# Editing a minibinder against a DinB-like protein

The target was the DinB-like domain-containing protein of *Leptonema illini*.

Target sequence: MTEYDPFPAGRYTKPDILTVQTVKTAAQRLAEFPAILRDVTQPLSDEQWKTKTLPGVWTVQQIVHHLADSHMNGMIRTKMALTEENPTIKPYDEGRWALLPDIDLPVSVSLELLDGIHRKWSHLFLHLDETQLNRTYYHPGDRATVSVAEQLFMYVHHGDHHLGFIKQLINAKSW

Starting binder: SEEDYSLLDDDELLEVFAEEMAEQYGVTPERVENLLDIEEDRDFVLYVIRMNLEMYANELSSEEVMELAVEYIFFHFFV

Folding the sequences together gives this model.
Amino acid sequence: MTEYDPFPAGRYTKPDILTVQTVKTAAQRLAEFPAILRDVTQPLSDEQWKTKTLPGVWTVQQIVHHLADSHMNGMIRTKMALTEENPTIKPYDEGRWALLPDIDLPVSVSLELLDGIHRKWSHLFLHLDETQLNRTYYHPGDRATVSVAEQLFMYVHHGDHHLGFIKQLINAKSW
Amino acid sequence: SEEDYSLLDDDELLEVFAEEMAEQYGVTPERVENLLDIEEDRDFVLYVIRMNLEMYANELSSEEVMELAVEYIFFHFFV
Repeated sequence: MTEYDPFPAGRYTKPDILTVQTVKTAAQRLAEFPAILRDVTQPLSDEQWKTKTLPGVWTVQQIVHHLADSHMNGMIRTKMALTEENPTIKPYDEGRWALLPDIDLPVSVSLELLDGIHRKWSHLFLHLDETQLNRTYYHPGDRATVSVAEQLFMYVHHGDHHLGFIKQLINAKSW
Repeated sequence: SEEDYSLLDDDELLEVFAEEMAEQYGVTPERVENLLDIEEDRDFVLYVIRMNLEMYANELSSEEVMELAVEYIFFHFFV
């Protein structure tokens, strides 16, 4: 029987009520995320960066690079939804991107990307009215219409999900 | 709902996983196949499902366990 928590960030719960105030709270969490991730991952050694989470198939290093790739795509989709009418986004292949050679770079490269992405992205969310928050994009890989507001909550959880597994690994290894 | 997924072979289990991923998150069969075509990711998906089946064997039905595993995999690989 495994001792690991499969939901170190808890279960995803779509907010029952999406308001400007609820969005402000989530956007602040989004803004804070890169500094928290940096504090956890940047002090680790090269060997620690190349360690897979428990459980997991991605190393800490792959996860940090994935977060930058994912959230770059996420911000692009936010901006498309704000400037086009329910645009169809292009899904990317997360697993195959995580195997590309740029994952060999130090985590600092993607931490720097995340700093810029999350500063711009959270700023966008903080300046939207209710009409803009209800704008959507269509994700053909998930056959889903996603509102700008729900996207924010999904990506806050996504960051917390991966961060949770990194922290679980650190605790399990006593790093 | 009464079916014990721990008795399924790997291919059968992954078929159920793909059905639930589509039901719960709309994910196309193509995206699931792309995930599962990477052997290490396929093995990890199976590990997550079987670990949860074992962990929750006395608390949840197999169907409920699959719902949890699908949520885990969705936020892990598809966001």

All structures were predicted, and each edit's effect was inferred by computation rather than measured.

## p.Phe78Leu

The edit p.Phe78Leu was expected to enhance affinity. Both side chains, in the binder's terminal loop, only grazed target Glu94, so local contacts did not explain the gain. Elsewhere, binder Asp37 gained a salt bridge to target Arg96. This variant became the parent, the design on which further edits were made.

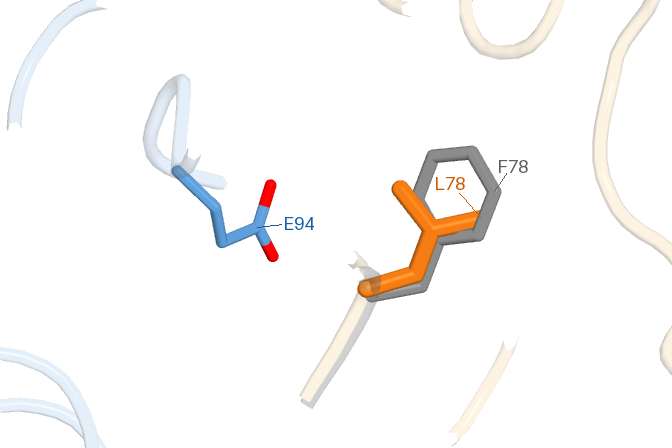
The edit p.Phe78Leu beside target Glu94, with the old side chain gray, the new one orange and target residues blue. In every panel, a dashed line is a polar contact in that particular model; the description keeps to bonds found in a majority of the models.

## p.Tyr72Phe + p.His76Asp + p.Phe77Gln

The calculation strongly disfavored p.Tyr72Phe + p.His76Asp + p.Phe77Gln. In the parent's fourth helix, Tyr72 lay against target Pro6, Phe7 and Phe165, His76 hydrogen-bonded to target His161 and His162, and Phe77 covered target Val57 and Trp58. The variant could not be placed reliably on the target. Replacing two rings with small charged or polar groups may have undermined this surface, but no single edit could be blamed. The parent was kept.

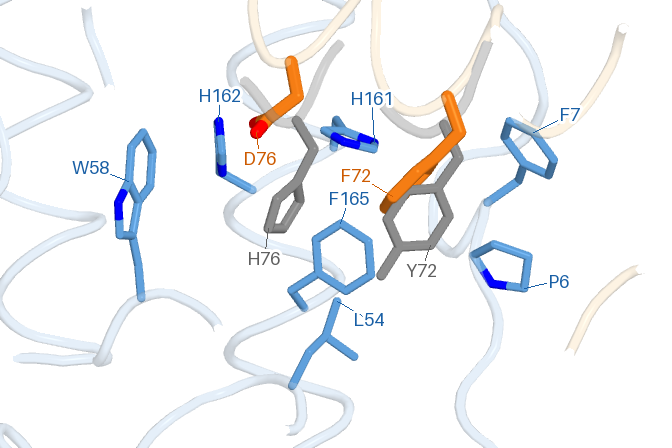
The edits p.Tyr72Phe + p.His76Asp near target Pro6, Phe7, His161, His162 and Phe165.

## p.Val27Lys

With p.Val27Lys, the binder was predicted to bind far more weakly, and the edit was dropped. This loop position kept its backbone hydrogen bond to target Arg143. The lysine formed a salt bridge with target Asp142, but binder Arg31 lost its own, suggesting that the two positive side chains competed for one partner.

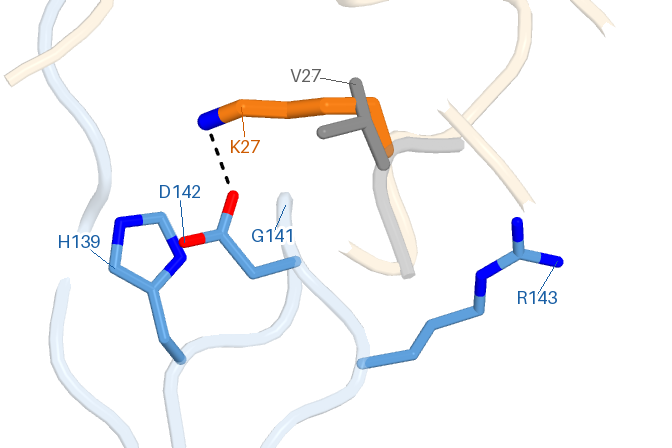
The edit p.Val27Lys near target Gly141, Asp142 and Arg143.

## p.Asp41Gln + p.Tyr47Leu + p.Phe77Leu

The variant p.Asp41Gln + p.Tyr47Leu + p.Phe77Leu was predicted to bind more tightly and became the parent. Binder positions 41 and 47, in the third helix, made only glancing contacts before and after. Leu77 kept the contact with target Trp58 but lost Val57. Meanwhile, binder Met51 settled against target Pro55, and binder Met55 and Tyr56 against target Pro6. The smaller leucines may have let the third helix seat more closely, although the edits were not tested separately.

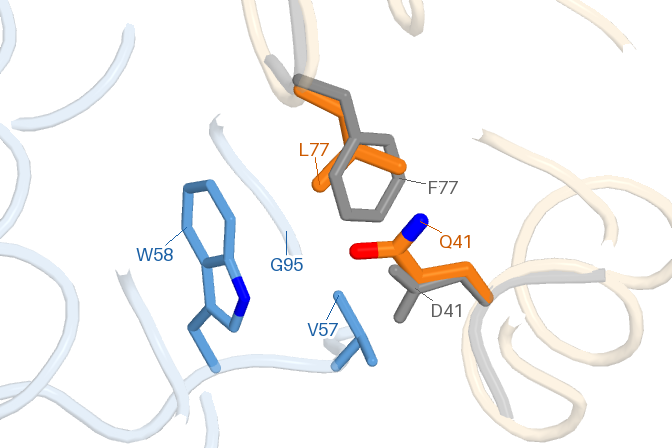
The edits p.Asp41Gln + p.Phe77Leu near target Val57, Trp58 and Gly95.

## p.Phe75Asn

The edit p.Phe75Asn was expected to reduce affinity and was not retained. From the binder's fourth helix, Phe75 had nestled among target Tyr12, Met154, His157, His158 and His161. The small, polar asparagine reached only His161, probably leaving this ring-lined pocket underfilled.

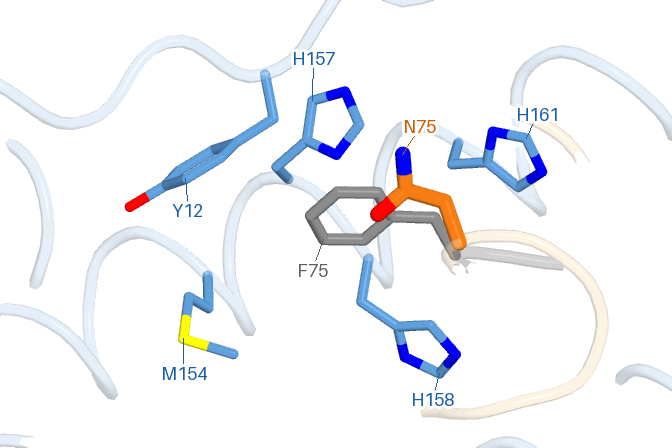
The edit p.Phe75Asn among target Tyr12, Met154, His157, His158 and His161.

## p.Asn34Glu

Predicted affinity hardly changed with p.Asn34Glu, so the parent stood. In the binder's second helix, Asn34 had made a backbone hydrogen bond to target Arg96. Glutamate lost it and sat near the like charge of target Asp93, apparently at little cost.

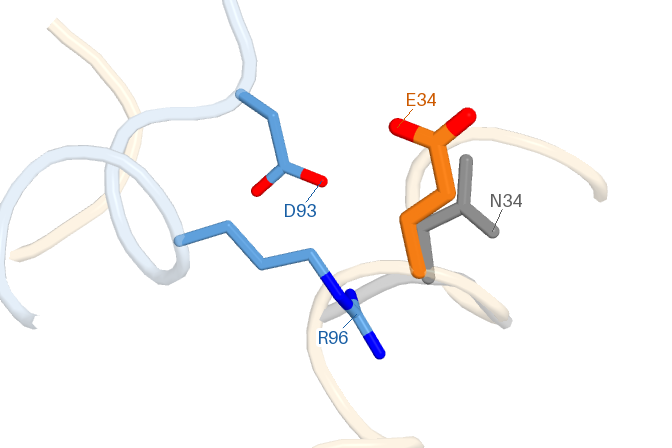
The edit p.Asn34Glu near target Asp93 and Arg96.

## p.Ala22Arg + p.Arg31Tyr + p.Tyr72Leu

The calculation was indifferent to p.Ala22Arg + p.Arg31Tyr + p.Tyr72Leu, and the parent remained. Binder position 22, in the first helix, lost a faint contact with target Arg143. Position 31 traded salt bridges to target Glu94 and Asp142 for packing against target Pro91. Leu72 preserved the contacts with target Pro6, Phe7 and Phe165, suggesting that a ring was unnecessary there, though opposing effects could have cancelled.

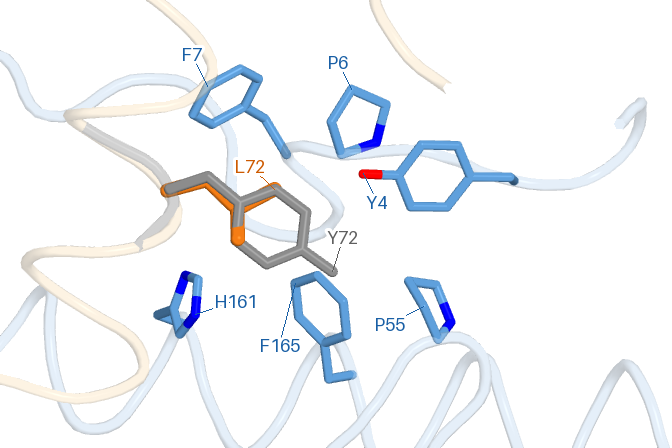
The edit p.Tyr72Leu near target Pro6, Phe7 and Phe165.

## p.Glu40Asp

The edit p.Glu40Asp was expected neither to help nor to hurt, and was not adopted. Glu40, in the binder's third helix, had formed a salt bridge with target Lys52 and rested on Val57. The shorter aspartate scarcely reached either, implying that these contacts contributed little.

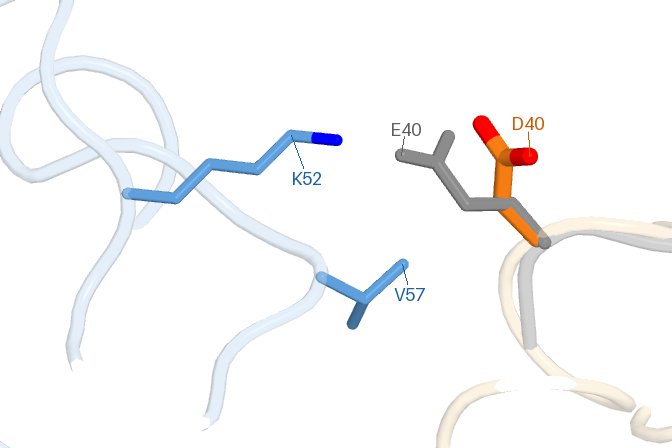
The edit p.Glu40Asp beside target Lys52 and Val57.

## p.Asp37Lys + p.Gln41Lys + p.Phe75Leu

Much weaker binding was predicted for p.Asp37Lys + p.Gln41Lys + p.Phe75Leu, which was discarded. Reversing the charge at binder position 37 removed the salt bridge to target Arg96, while Lys41 leaned on target Val57. Leu75 touched target His157 and His161 but no longer Tyr12, Met154 or His158. Both the lost charge pair and the emptier pocket could have contributed.

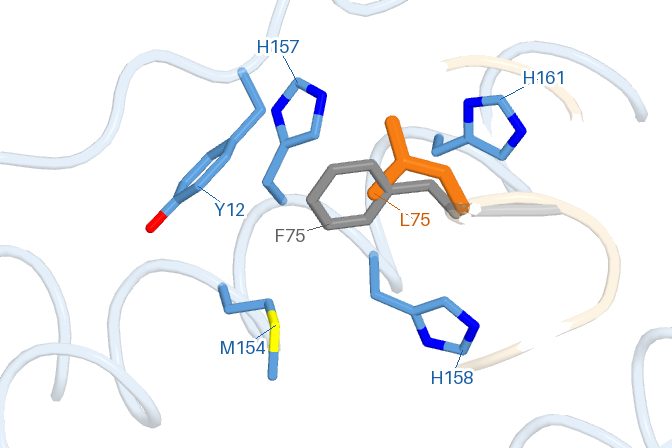
The edit p.Phe75Leu among target Tyr12, Met154, His157, His158 and His161.

## p.Val79Gly

The edit p.Val79Gly was expected to reduce affinity sharply, and valine stayed. The binder's last residue kept its backbone hydrogen bonds to target Ser70 and Tyr92 but lost its packing against target Tyr155 and His158. Backbone bonding alone seemed insufficient, and glycine may also have made the terminus more flexible.

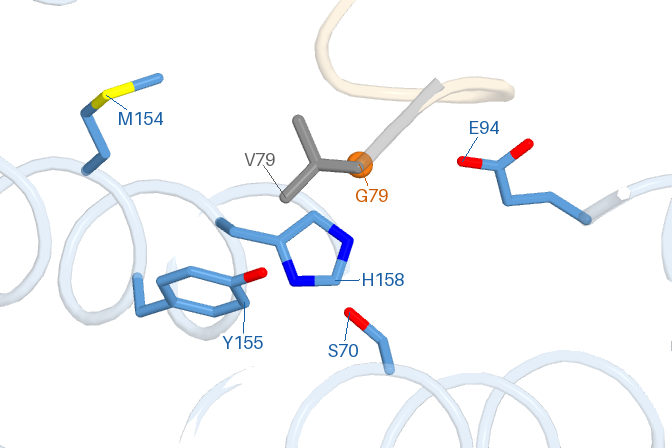
The edit p.Val79Gly near target Ser70, Tyr155 and His158.

## p.Asp37Gly + p.Glu71Asp + p.Val79Thr

The combination p.Asp37Gly + p.Glu71Asp + p.Val79Thr was disfavored by the calculation and set aside. Binder Gly37 could not form the salt bridge to target Arg96. Asp71, in the fourth helix, still paired with target Arg11 but lost its packing there and the hydrogen bond to target Tyr12's backbone. Thr79 kept valine's contacts while bringing a hydroxyl into them. Any of these changes might have carried a cost.

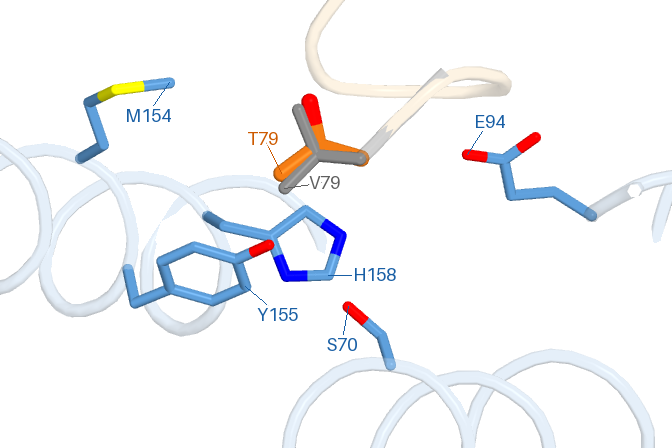
The edit p.Val79Thr near target Ser70, Tyr155 and His158.

## p.Glu71Ser

On its own, p.Glu71Ser was expected to hurt, so the parent was kept. Binder Glu71 had lain along target Phe7 and Arg11, paired with that arginine's charge and hydrogen-bonded to target Tyr12's backbone. Serine merely brushed Phe7. Together with the aspartate variant, this suggested that reach mattered as well as charge.

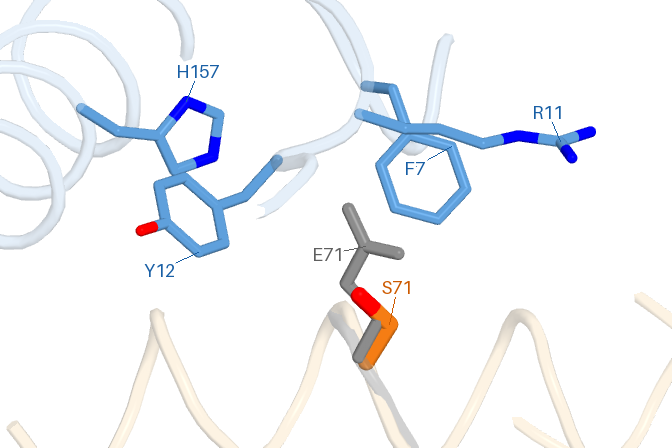
The edit p.Glu71Ser near target Phe7, Arg11 and Tyr12.

## p.Glu40Asn

The variant p.Glu40Asn was predicted to bind about as tightly as the parent, which it did not replace. The neutral asparagine gave up the salt bridge to target Lys52 and only skimmed Val57. As with aspartate, this charge pair appeared dispensable.

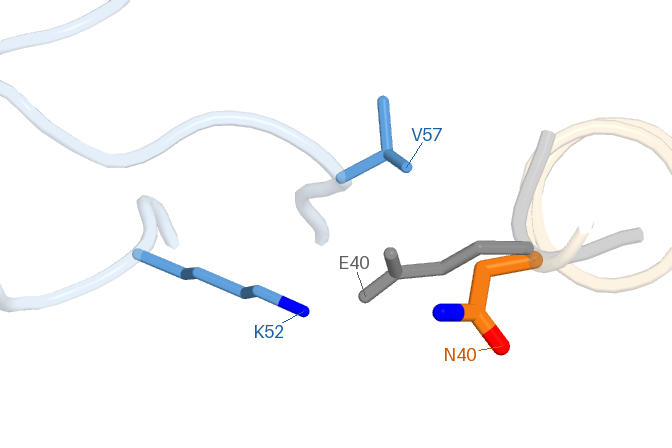
The edit p.Glu40Asn beside target Lys52 and Val57.

## p.Gln41Ala + p.Phe44Leu + p.Phe75Tyr

Reduced affinity was expected from p.Gln41Ala + p.Phe44Leu + p.Phe75Tyr, and none was carried forward. Binder position 41 remained marginal, and Leu44 kept the contacts with target Pro55, Gly56 and Val57. Tyr75 held most of its pocket but lost target Met154, as had the other replacements there. Its hydroxyl may have fitted poorly, although its effect was not isolated.

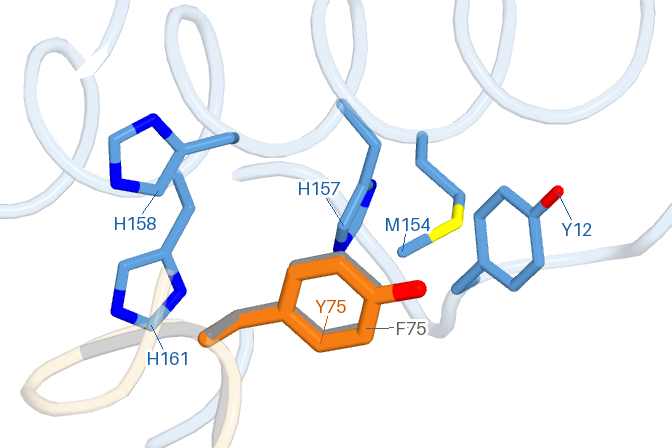
The edit p.Phe75Tyr among target Tyr12, Met154, His157, His158 and His161.

## p.Asn52Phe

The edit p.Asn52Phe left predicted affinity essentially unchanged and was not kept. This position in the binder's third helix exchanged a hydrogen bond to target Tyr4 for packing against target Pro6 and Phe7. Binder Tyr56 lost its own contact with Pro6, so gains and losses may have balanced.

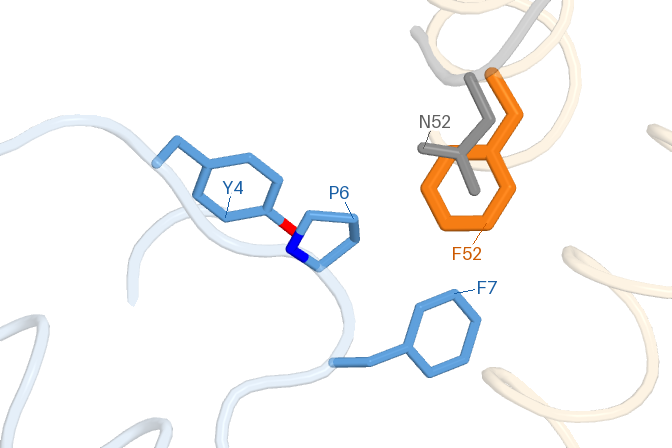
The edit p.Asn52Phe near target Tyr4, Pro6 and Phe7.

## p.Val27Trp

The calculation heavily disfavored p.Val27Trp, leaving the parent in place. Tryptophan packed against and hydrogen-bonded to target Asp142, but the backbone bond to target Arg143 disappeared. Binder Thr28 also lost its hold on target Gly141, and binder Arg31 its salt bridge to target Glu94. Like lysine, this larger residue seemed to gain contacts at its neighbors' expense.

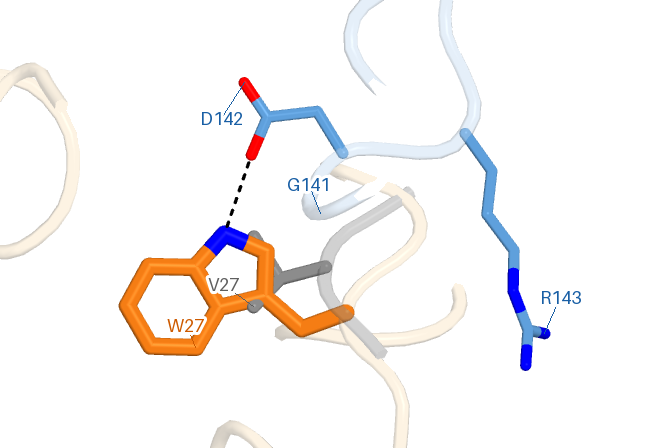
The edit p.Val27Trp near target Gly141, Asp142 and Arg143.

## The resulting design

The best design carried p.Asp41Gln + p.Tyr47Leu + p.Phe77Leu + p.Phe78Leu and was predicted to bind far more tightly than the starting binder, with a confidently modelled interface.

Final sequence: SEEDYSLLDDDELLEVFAEEMAEQYGVTPERVENLLDIEEQRDFVLLVIRMNLEMYANELSSEEVMELAVEYIFFHLLV

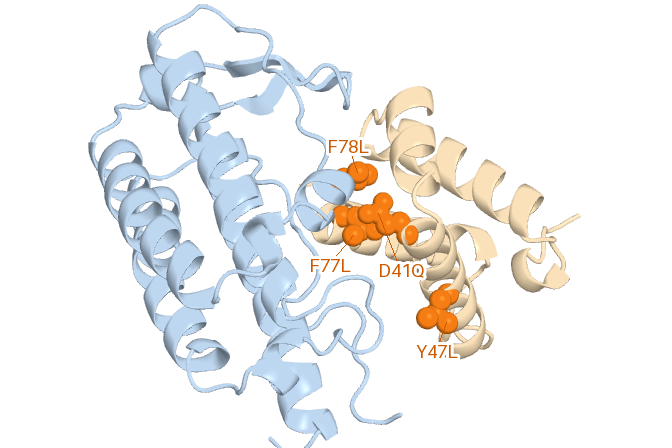
The whole final complex, with the target pale blue, the binder pale orange and the side chains that differ from the start as orange spheres.

## What the predictions favored

The predictions favored a binder anchored by its fourth helix and tail: phenylalanine at 75 in the pocket around target Met154, a long acidic side chain at 71 reaching target Arg11 and Tyr12, and valine at 79 against target Tyr155 and His158. Binder His76 may also have mattered, but was changed only in combination. Leucine was favored at 78 and, as a group, so were Gln41, Leu47 and Leu77, which came with added packing against target Pro6 and Pro55.

Binder positions 34, 40 and 52 tolerated the replacements tried. The changes to avoid, according to the calculations, were long or bulky residues in place of the compact Val27, shorter side chains at 71 or 79, and replacements for Phe75 that gave up part of its pocket.